A binder for this site on a bacterial ABM domain-containing protein must deal with two kinds of chemistry: a largely hydrophobic patch formed by helices and a strand, and a neighbouring stretch of exposed backbone where acidic side chains lie close to arginines. All structures and binding effects described here are computed rather than measured, and may be mistaken.

Target sequence: MSQFTNIAFIRARSGKTEVLGQQLMSLIAPSRHEPGCLAYTIHQGRDEPNEWFIHEVWRSPEDLAAHLERPYVKAFLAQLPALMDGEIDMRAFQLIDLEPA

Starting antibody Fv: VH: EVQLLESGGGLVQPGGSLRLSCAASGFYFIVFTMSWVRQAPGKGLEWVSSIYGAGGTSYYADSVKGRFTISRDNSKNTLYLQMNSLRAEDTAVYYCARLPRKSSSRGRTKPVWGQGTTVTVSS VL: QAVLTQPASLSASPGASASLTCTLRSGISVGGYSIYWYQQKPGSPPQYLLRYYSDSNKQQGSGVPSRFSGSKDASANAGILLISGLQSEDEADYYCMIADDEIRVFGGGTKLTVL

Backbone model:
Amino acid sequence: MSQFTNIAFIRARSGKTEVLGQQLMSLIAPSRHEPGCLAYTIHQGRDEPNEWFIHEVWRSPEDLAAHLERPYVKAFLAQLPALMDGEIDMRAFQLIDLEPA
Amino acid sequence: EVQLLESGGGLVQPGGSLRLSCAASGFYFIVFTMSWVRQAPGKGLEWVSSIYGAGGTSYYADSVKGRFTISRDNSKNTLYLQMNSLRAEDTAVYYCARLPRKSSSRGRTKPVWGQGTTVTVSS
Amino acid sequence: QAVLTQPASLSASPGASASLTCTLRSGISVGGYSIYWYQQKPGSPPQYLLRYYSDSNKQQGSGVPSRFSGSKDASANAGILLISGLQSEDEADYYCMIADDEIRVFGGGTKLTVL
């Protein structure tokens, strides 16, 4: 099947920008070691530093679902209410590329 | 498509217990706050309880504290409400809902409601 | 001292507009909150209509016609649901909601009659 792109937007609470960033960065190495993970990067807003997003690519939506059940991800999700303003905003995308010649 | 489906309602005597379930599908359940909201016959909507995602922090309306317990099983995408020491005033339709965690922020979560399950507490 | 106050009923004619208010109690400023609005018809669950924080920060529910819109009246400390071009199918109960970390609060609801 088709690979699956997910963008997860998270806005930090006032005063929590750096702590949220540290927690997000801690997800990178273990996520990249999961067999279903094709890409995993963390991005911070240039004009709005309290805004962050995770860019992640998985072999399938089922691999993302499995990722969300891993103990280290659950630990991160448990900390989010204290770190974020609002709720996580996950958006799914499909790769569009040029046709081979 | 996001779907919420409640079950477990019924007729129960005062002082009895009942457990409600809500099966969720169409979204990544673990990342969202889930809520129970009830509506007594001919009355408005009353928030009952909410539970955060993986952390499991729970909040209750004063009217049900100590008697009701909200829980979730994220591996089964299921929300629960254990109702003990039921009273006649607990008679209502109980809705499972995905509601925003905080309205003072720029949340993008669209609220979703289940169809409801009816609880009748009567001698 | 209800946190959110809505009039119990409102009547309006087909084709007219209805302005439904949701007033926050003293000590809570409407400017700090998204106001969520729901429609409920008899025998059915509530349905999400829209959320309004500001003109640049709002959200329409899926499939909700643009004749439903939100606004705020800061001088009245109120959220407003405007329904223009009223149709008979708009006859329903309407609830507003705000949420904070530990609290979800609904208004008492307004029954809209279209005559």

Binder residues carry H: for the heavy chain or L: for the light chain, while target residues have no prefix. Numbering runs sequentially along each chain and follows no antibody scheme.

At the start, H:Y28, H:I30 and H:V31 of CDR-H1 cover the patch around L64, L68, L77, I88 and M90. In CDR-H3, H:R101 hydrogen-bonds to the backbone of M84 and G86, and H:R108 forms a salt bridge with D89. Each variant is built on the running best, initially this design, and compared with it.

## Variant 1

The predicted effect of H:Y28F + H:Y52V + H:S105H is strongly negative. Beforehand, H:Y28 rests against L64, A65, L68 and M90, H:Y52 meets P81, and H:S105 grazes D85. The variant cannot be placed reliably on the target, so its contacts are unknown.

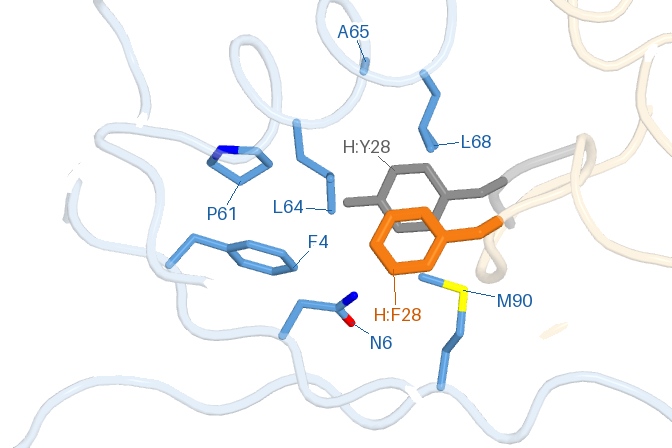
H:Y28F is shown near L64, A65, L68 and M90, with the old side chain gray, the new one orange and target residues blue. Here and below, any dashes link polar atoms that lie close in one sampled model; the text counts only contacts that most of the models share.

## Variant 2

H:R101K + H:S105A + L:D101A also has a strongly negative predicted effect. It removes both the arginine that bonds to the target backbone and the CDR-L3 aspartate that pairs with R13. Either loss could matter, but no dependable pose emerges.

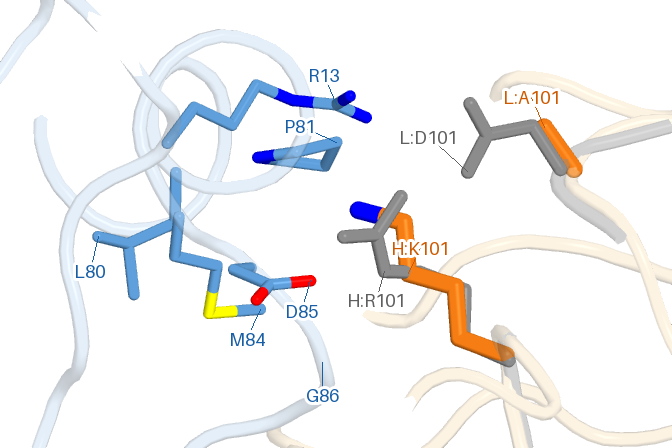
H:R101K and L:D101A are overlaid on the earlier pose near R13, M84 and G86.

## Variant 3

For H:I30Y + H:R101Q + H:S105R, the prediction is strongly negative. A bulky ring replaces the isoleucine lying against L68, K74 and L77, while H:101 loses charge and reach. The binding geometry is uncertain, and no substitution can be singled out.

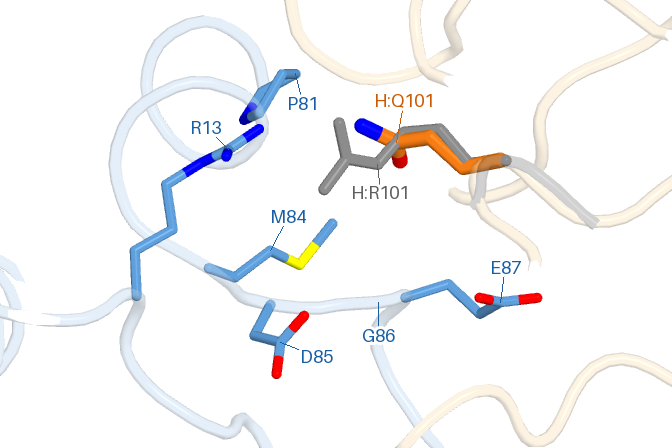
H:R101Q is overlaid on the earlier pose near P81, M84 and G86.

## Variant 4

H:G56D alone has a large negative predicted effect. This CDR-H2 glycine has no consistent target contact and the variant has no reliable pose, so contacts offer no explanation. The loop may need glycine's conformational freedom or tolerate a charge poorly.

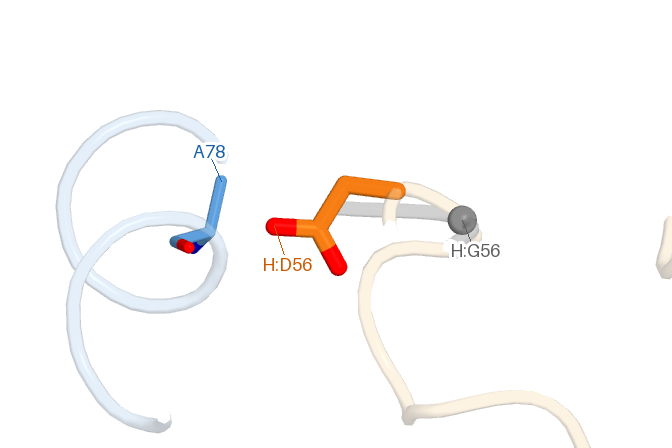
H:G56D is overlaid on the earlier pose, with A78 drawn.

## Variant 5

With H:Y28L + H:R101F + H:R106K, the predicted effect is sharply negative. Phenylalanine cannot make the side-chain hydrogen bonds of H:R101, leucine offers the helix less surface than H:Y28, and lysine retains the charge that sat near R11. Without a trustworthy pose, these remain possible causes.

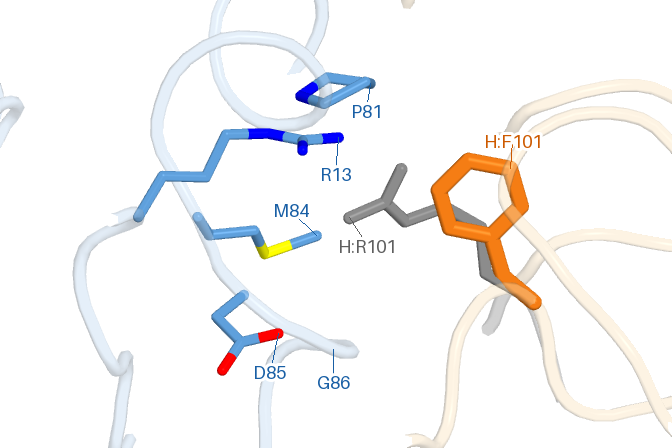
H:R101F is overlaid on the earlier pose near P81, M84 and G86.

## Variant 6

The predicted effect of H:F32R is positive, and this becomes the running best. The CDR-H1 phenylalanine has no stable target contact, whereas arginine forms a salt bridge with E87 and a hydrogen bond to the I88 backbone. Its long, charged side chain seems to reach acceptors at the edge of the hydrophobic patch.

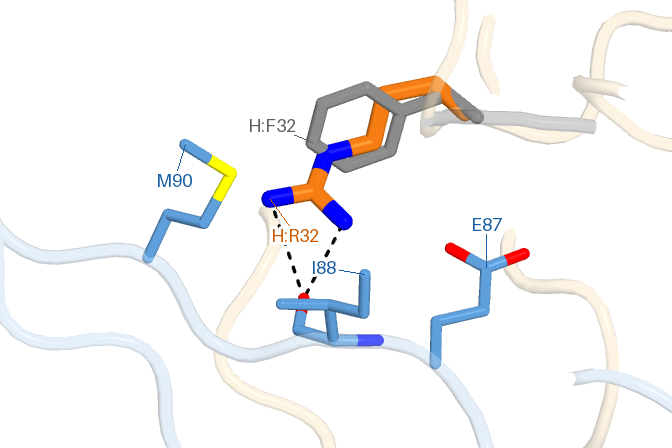
H:F32R appears with E87, I88 and M90.

## Variant 7

H:Y52F is predicted to be neutral and is not kept. In the running best, this CDR-H2 tyrosine only brushes P81. Phenylalanine sits more fully against the proline, and the hydroxyl appears dispensable.

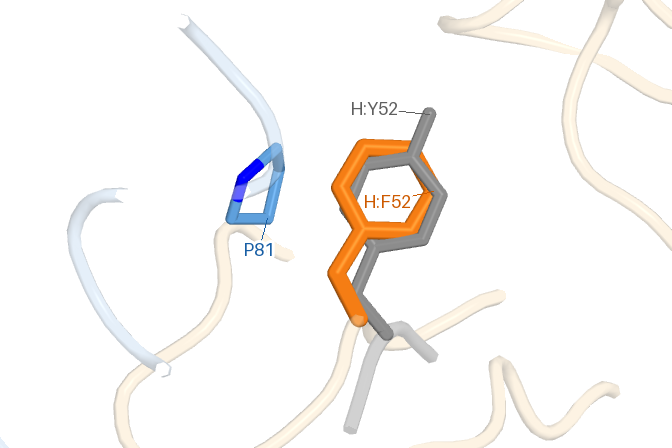
H:Y52F is drawn beside P81.

## Variant 8

H:V31F + H:G55I + H:R108H gives a strongly negative prediction. Originally, H:V31 nestles among L77, I88 and M90, H:G55 skims A78, and H:R108 pairs with D89. The two enlarged side chains may crowd the interface, though no reliable pose is available to check.

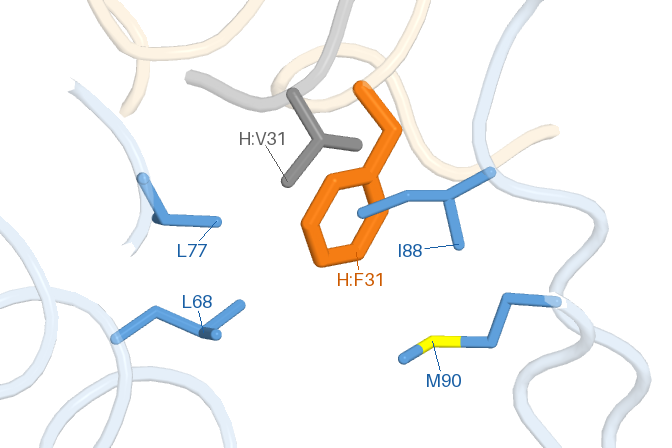
H:V31F is shown with L68, L77, I88 and M90.

## Variant 9

H:P100S makes essentially no predicted difference, so the running best stays. Proline and serine both make only glancing contact with E87, suggesting that the interface does not depend on this CDR-H3 ring.

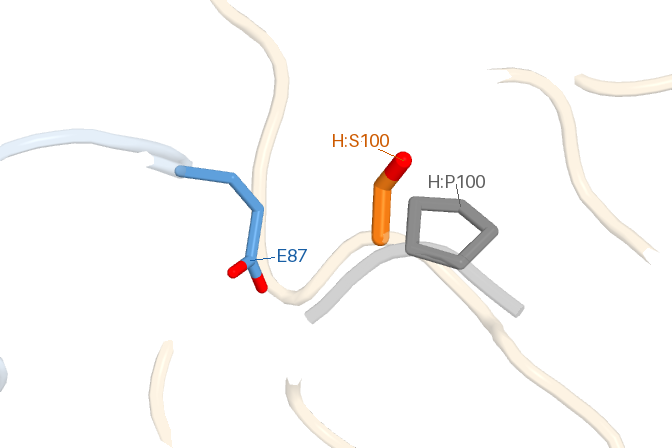
H:P100S appears beside E87.

## Variant 10

The predicted effect of H:T33H + H:P100H + H:R101H is negative. H:H33 loses a faint contact with E87, while H:H100 settles against that residue and H:R32 gains contact with I88. H:H101 touches G86 and E87 but lacks the hydrogen bonds that H:R101 now makes to P81, G86 and E87. The added packing probably cannot repay that loss.

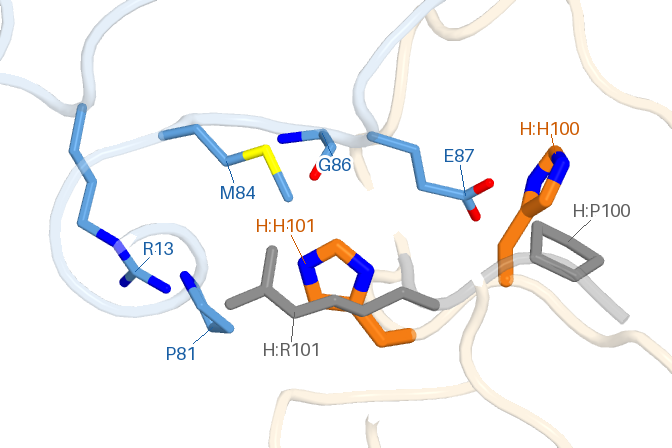
H:R101H and H:P100H are shown near P81, G86 and E87.

## Variant 11

H:Y28M + H:T33N + H:R106Y has a strongly negative predicted effect. Methionine keeps L64, L68 and M90 but loses A65, and H:N33 still just grazes E87. H:Y106 removes a like charge beside R11 but gives up a salt bridge to E51. Elsewhere, H:Y52 gains M84 and H:R101 loses its bond to P81. Several losses may be adding up.

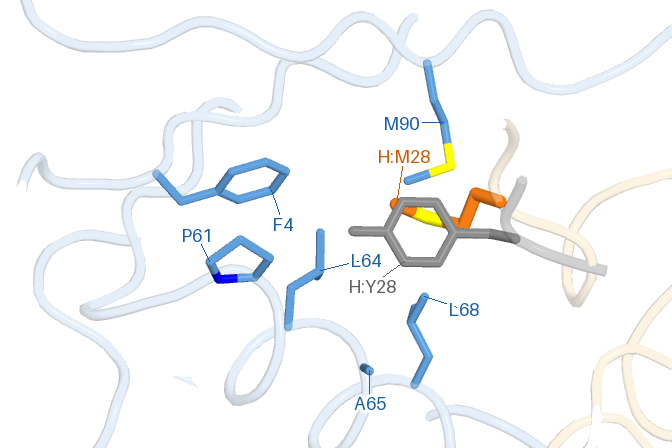
H:Y28M is drawn with L64, A65, L68 and M90.

## Variant 12

On its own, H:R101K has a negative predicted effect. Lysine keeps the contacts with E87 and the like charge near R13, but loses the packing against P81 and the bonds to the P81 and G86 backbone. Since charge is conserved, arginine's value probably lies in its flat guanidinium group, which donates several hydrogen bonds at once.

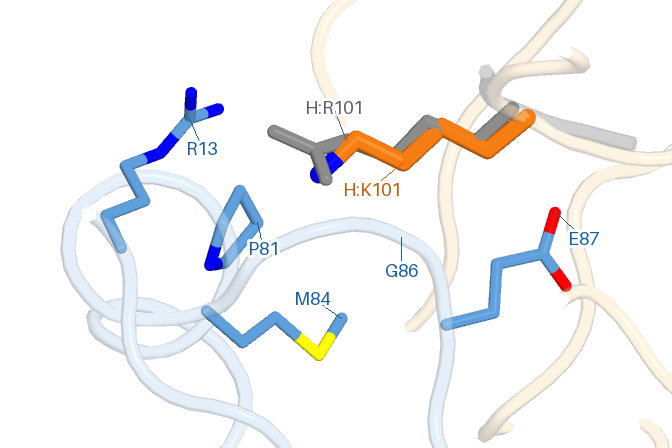
H:R101K appears with R13, P81, G86 and E87.

## Variant 13

For H:V31I + H:P100S + H:R108H, the predicted effect is positive, and all three are carried forward. Isoleucine meets L77, I88 and M90 as valine does, perhaps filling the space better without phenylalanine's bulk. H:H108 stays against D89 and R91, exchanging the D89 salt bridge and the like charge beside R91 for a hydrogen bond to R91. H:P100S, neutral alone, still grazes E87. The gain cannot be assigned to one substitution.

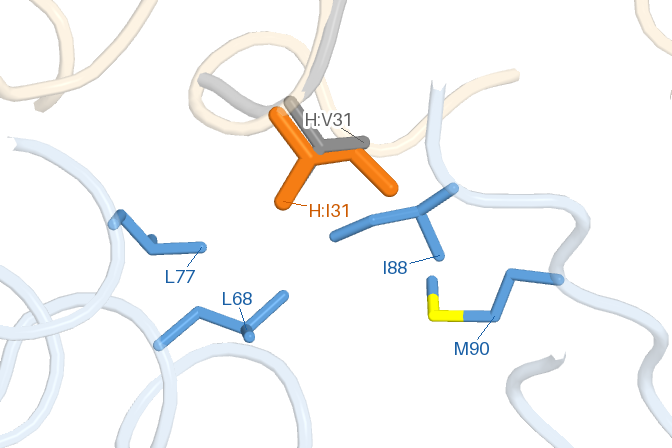
H:V31I is shown with L68, L77, I88 and M90.

## Variant 14

The prediction for H:Y28F + H:R32L + H:Y52L is strongly negative. Leucine cannot reproduce the bond from H:R32 to the I88 backbone, the ring against P81 disappears, and H:28 loses its hydroxyl. No dependable pose emerges to help distinguish these causes.

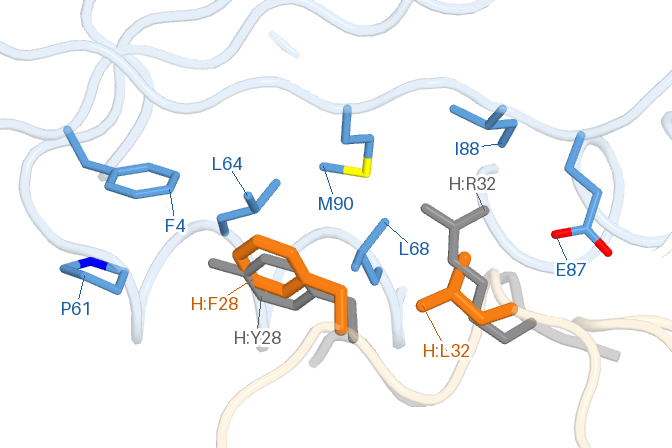
H:Y28F and H:R32L appear with L64, L68, E87 and I88.

## Variant 15

H:R32Y + H:S100P + H:H108R has a large negative predicted effect. H:Y32 loses the I88 bond and finds no lasting partner. H:R108 puts a like charge beside R91 in place of a hydrogen bond, while H:P100 still skims E87. Because those two reversions restore residues of an earlier running best, losing H:R32 is the likeliest main cause, though it is not isolated.

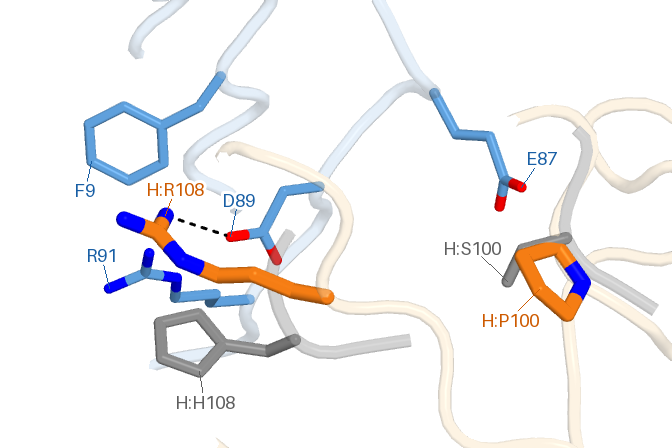
H:H108R and H:S100P are drawn near E87, D89 and R91.

## Variant 16

With H:Y52F + L:Y53K + L:A99Y, the predicted effect is positive, giving a new running best. H:F52 lies against P81 as tyrosine does, and neither light-chain position holds a target contact before or after. H:A54 gains A78, while L:D101 loses its salt bridge to R13. These contacts do not clearly explain the gain, which may reflect an indirect shift of the loops.

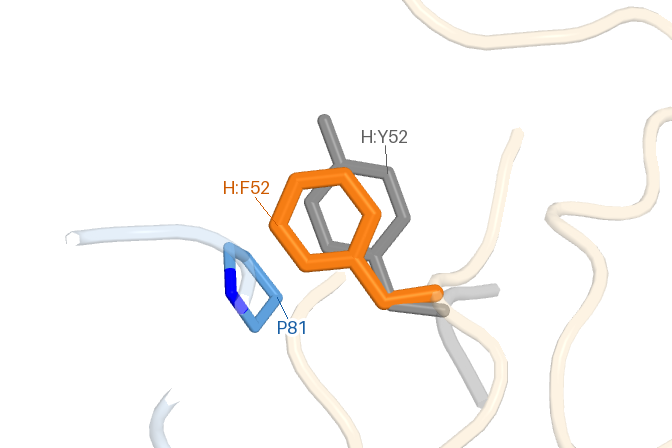
H:Y52F is shown next to P81.

## Variant 17

The predicted effect of H:G107K is negative, and it is not kept. A glycine that brushes D89 becomes a positive side chain near R91, probably causing repulsion. H:A54 also loses A78, although H:R101 gains a bond to the M84 backbone.

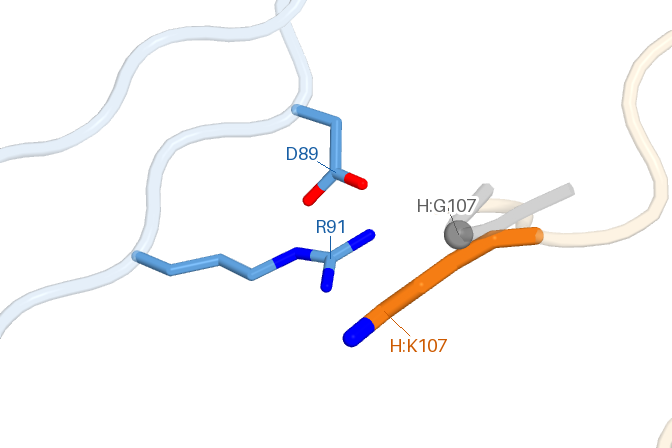
H:G107K appears with D89 and R91.

## What the target wants

The overall best is variant 16, predicted to bind far better than the starting design. It carries H:V31I + H:F32R + H:Y52F + H:P100S + H:R108H + L:Y53K + L:A99Y, and its interface is modelled with confidence.

Final sequence: VH: EVQLLESGGGLVQPGGSLRLSCAASGFYFIIRTMSWVRQAPGKGLEWVSSIFGAGGTSYYADSVKGRFTISRDNSKNTLYLQMNSLRAEDTAVYYCARLSRKSSSRGHTKPVWGQGTTVTVSS VL: QAVLTQPASLSASPGASASLTCTLRSGISVGGYSIYWYQQKPGSPPQYLLRYKSDSNKQQGSGVPSRFSGSKDASANAGILLISGLQSEDEADYYCMIYDDEIRVFGGGTKLTVL

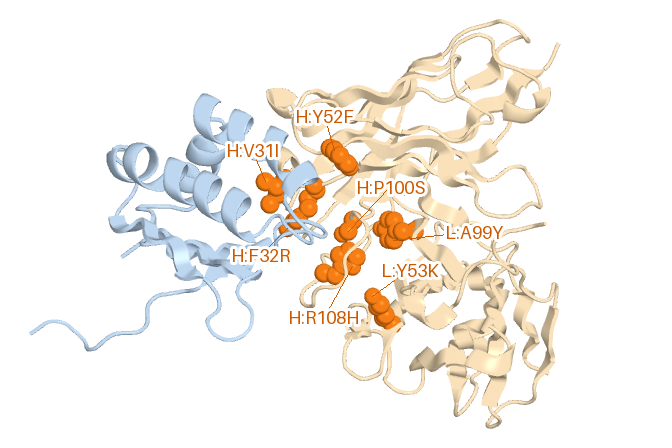
The final complex shows the target in pale blue, the binder in pale orange and side chains that differ from the start as orange spheres.

The predictions favor a closely fitted hydrophobic surface on CDR-H1: tyrosine at H:28 against L64, A65, L68 and M90, with isoleucines at H:30 and H:31 around L77. Every variant replacing H:Y28 or H:I30 fares much worse, though always alongside other substitutions. Either tyrosine or phenylalanine at H:52 suits P81.

On the polar side, they favor hydrogen bonds to the target backbone, from arginine at H:32 to I88 and from arginine at H:101 to P81 and G86. Single substitutions support both choices. H:T33, H:K102 and H:S104 extend this network to E87, G86 and D85, respectively.

The predictions argue against lysine at H:101, aspartate at H:56 and added positive charge near R91, as at H:107. More tentatively, they discourage bulky aromatic rings at H:30 and H:31.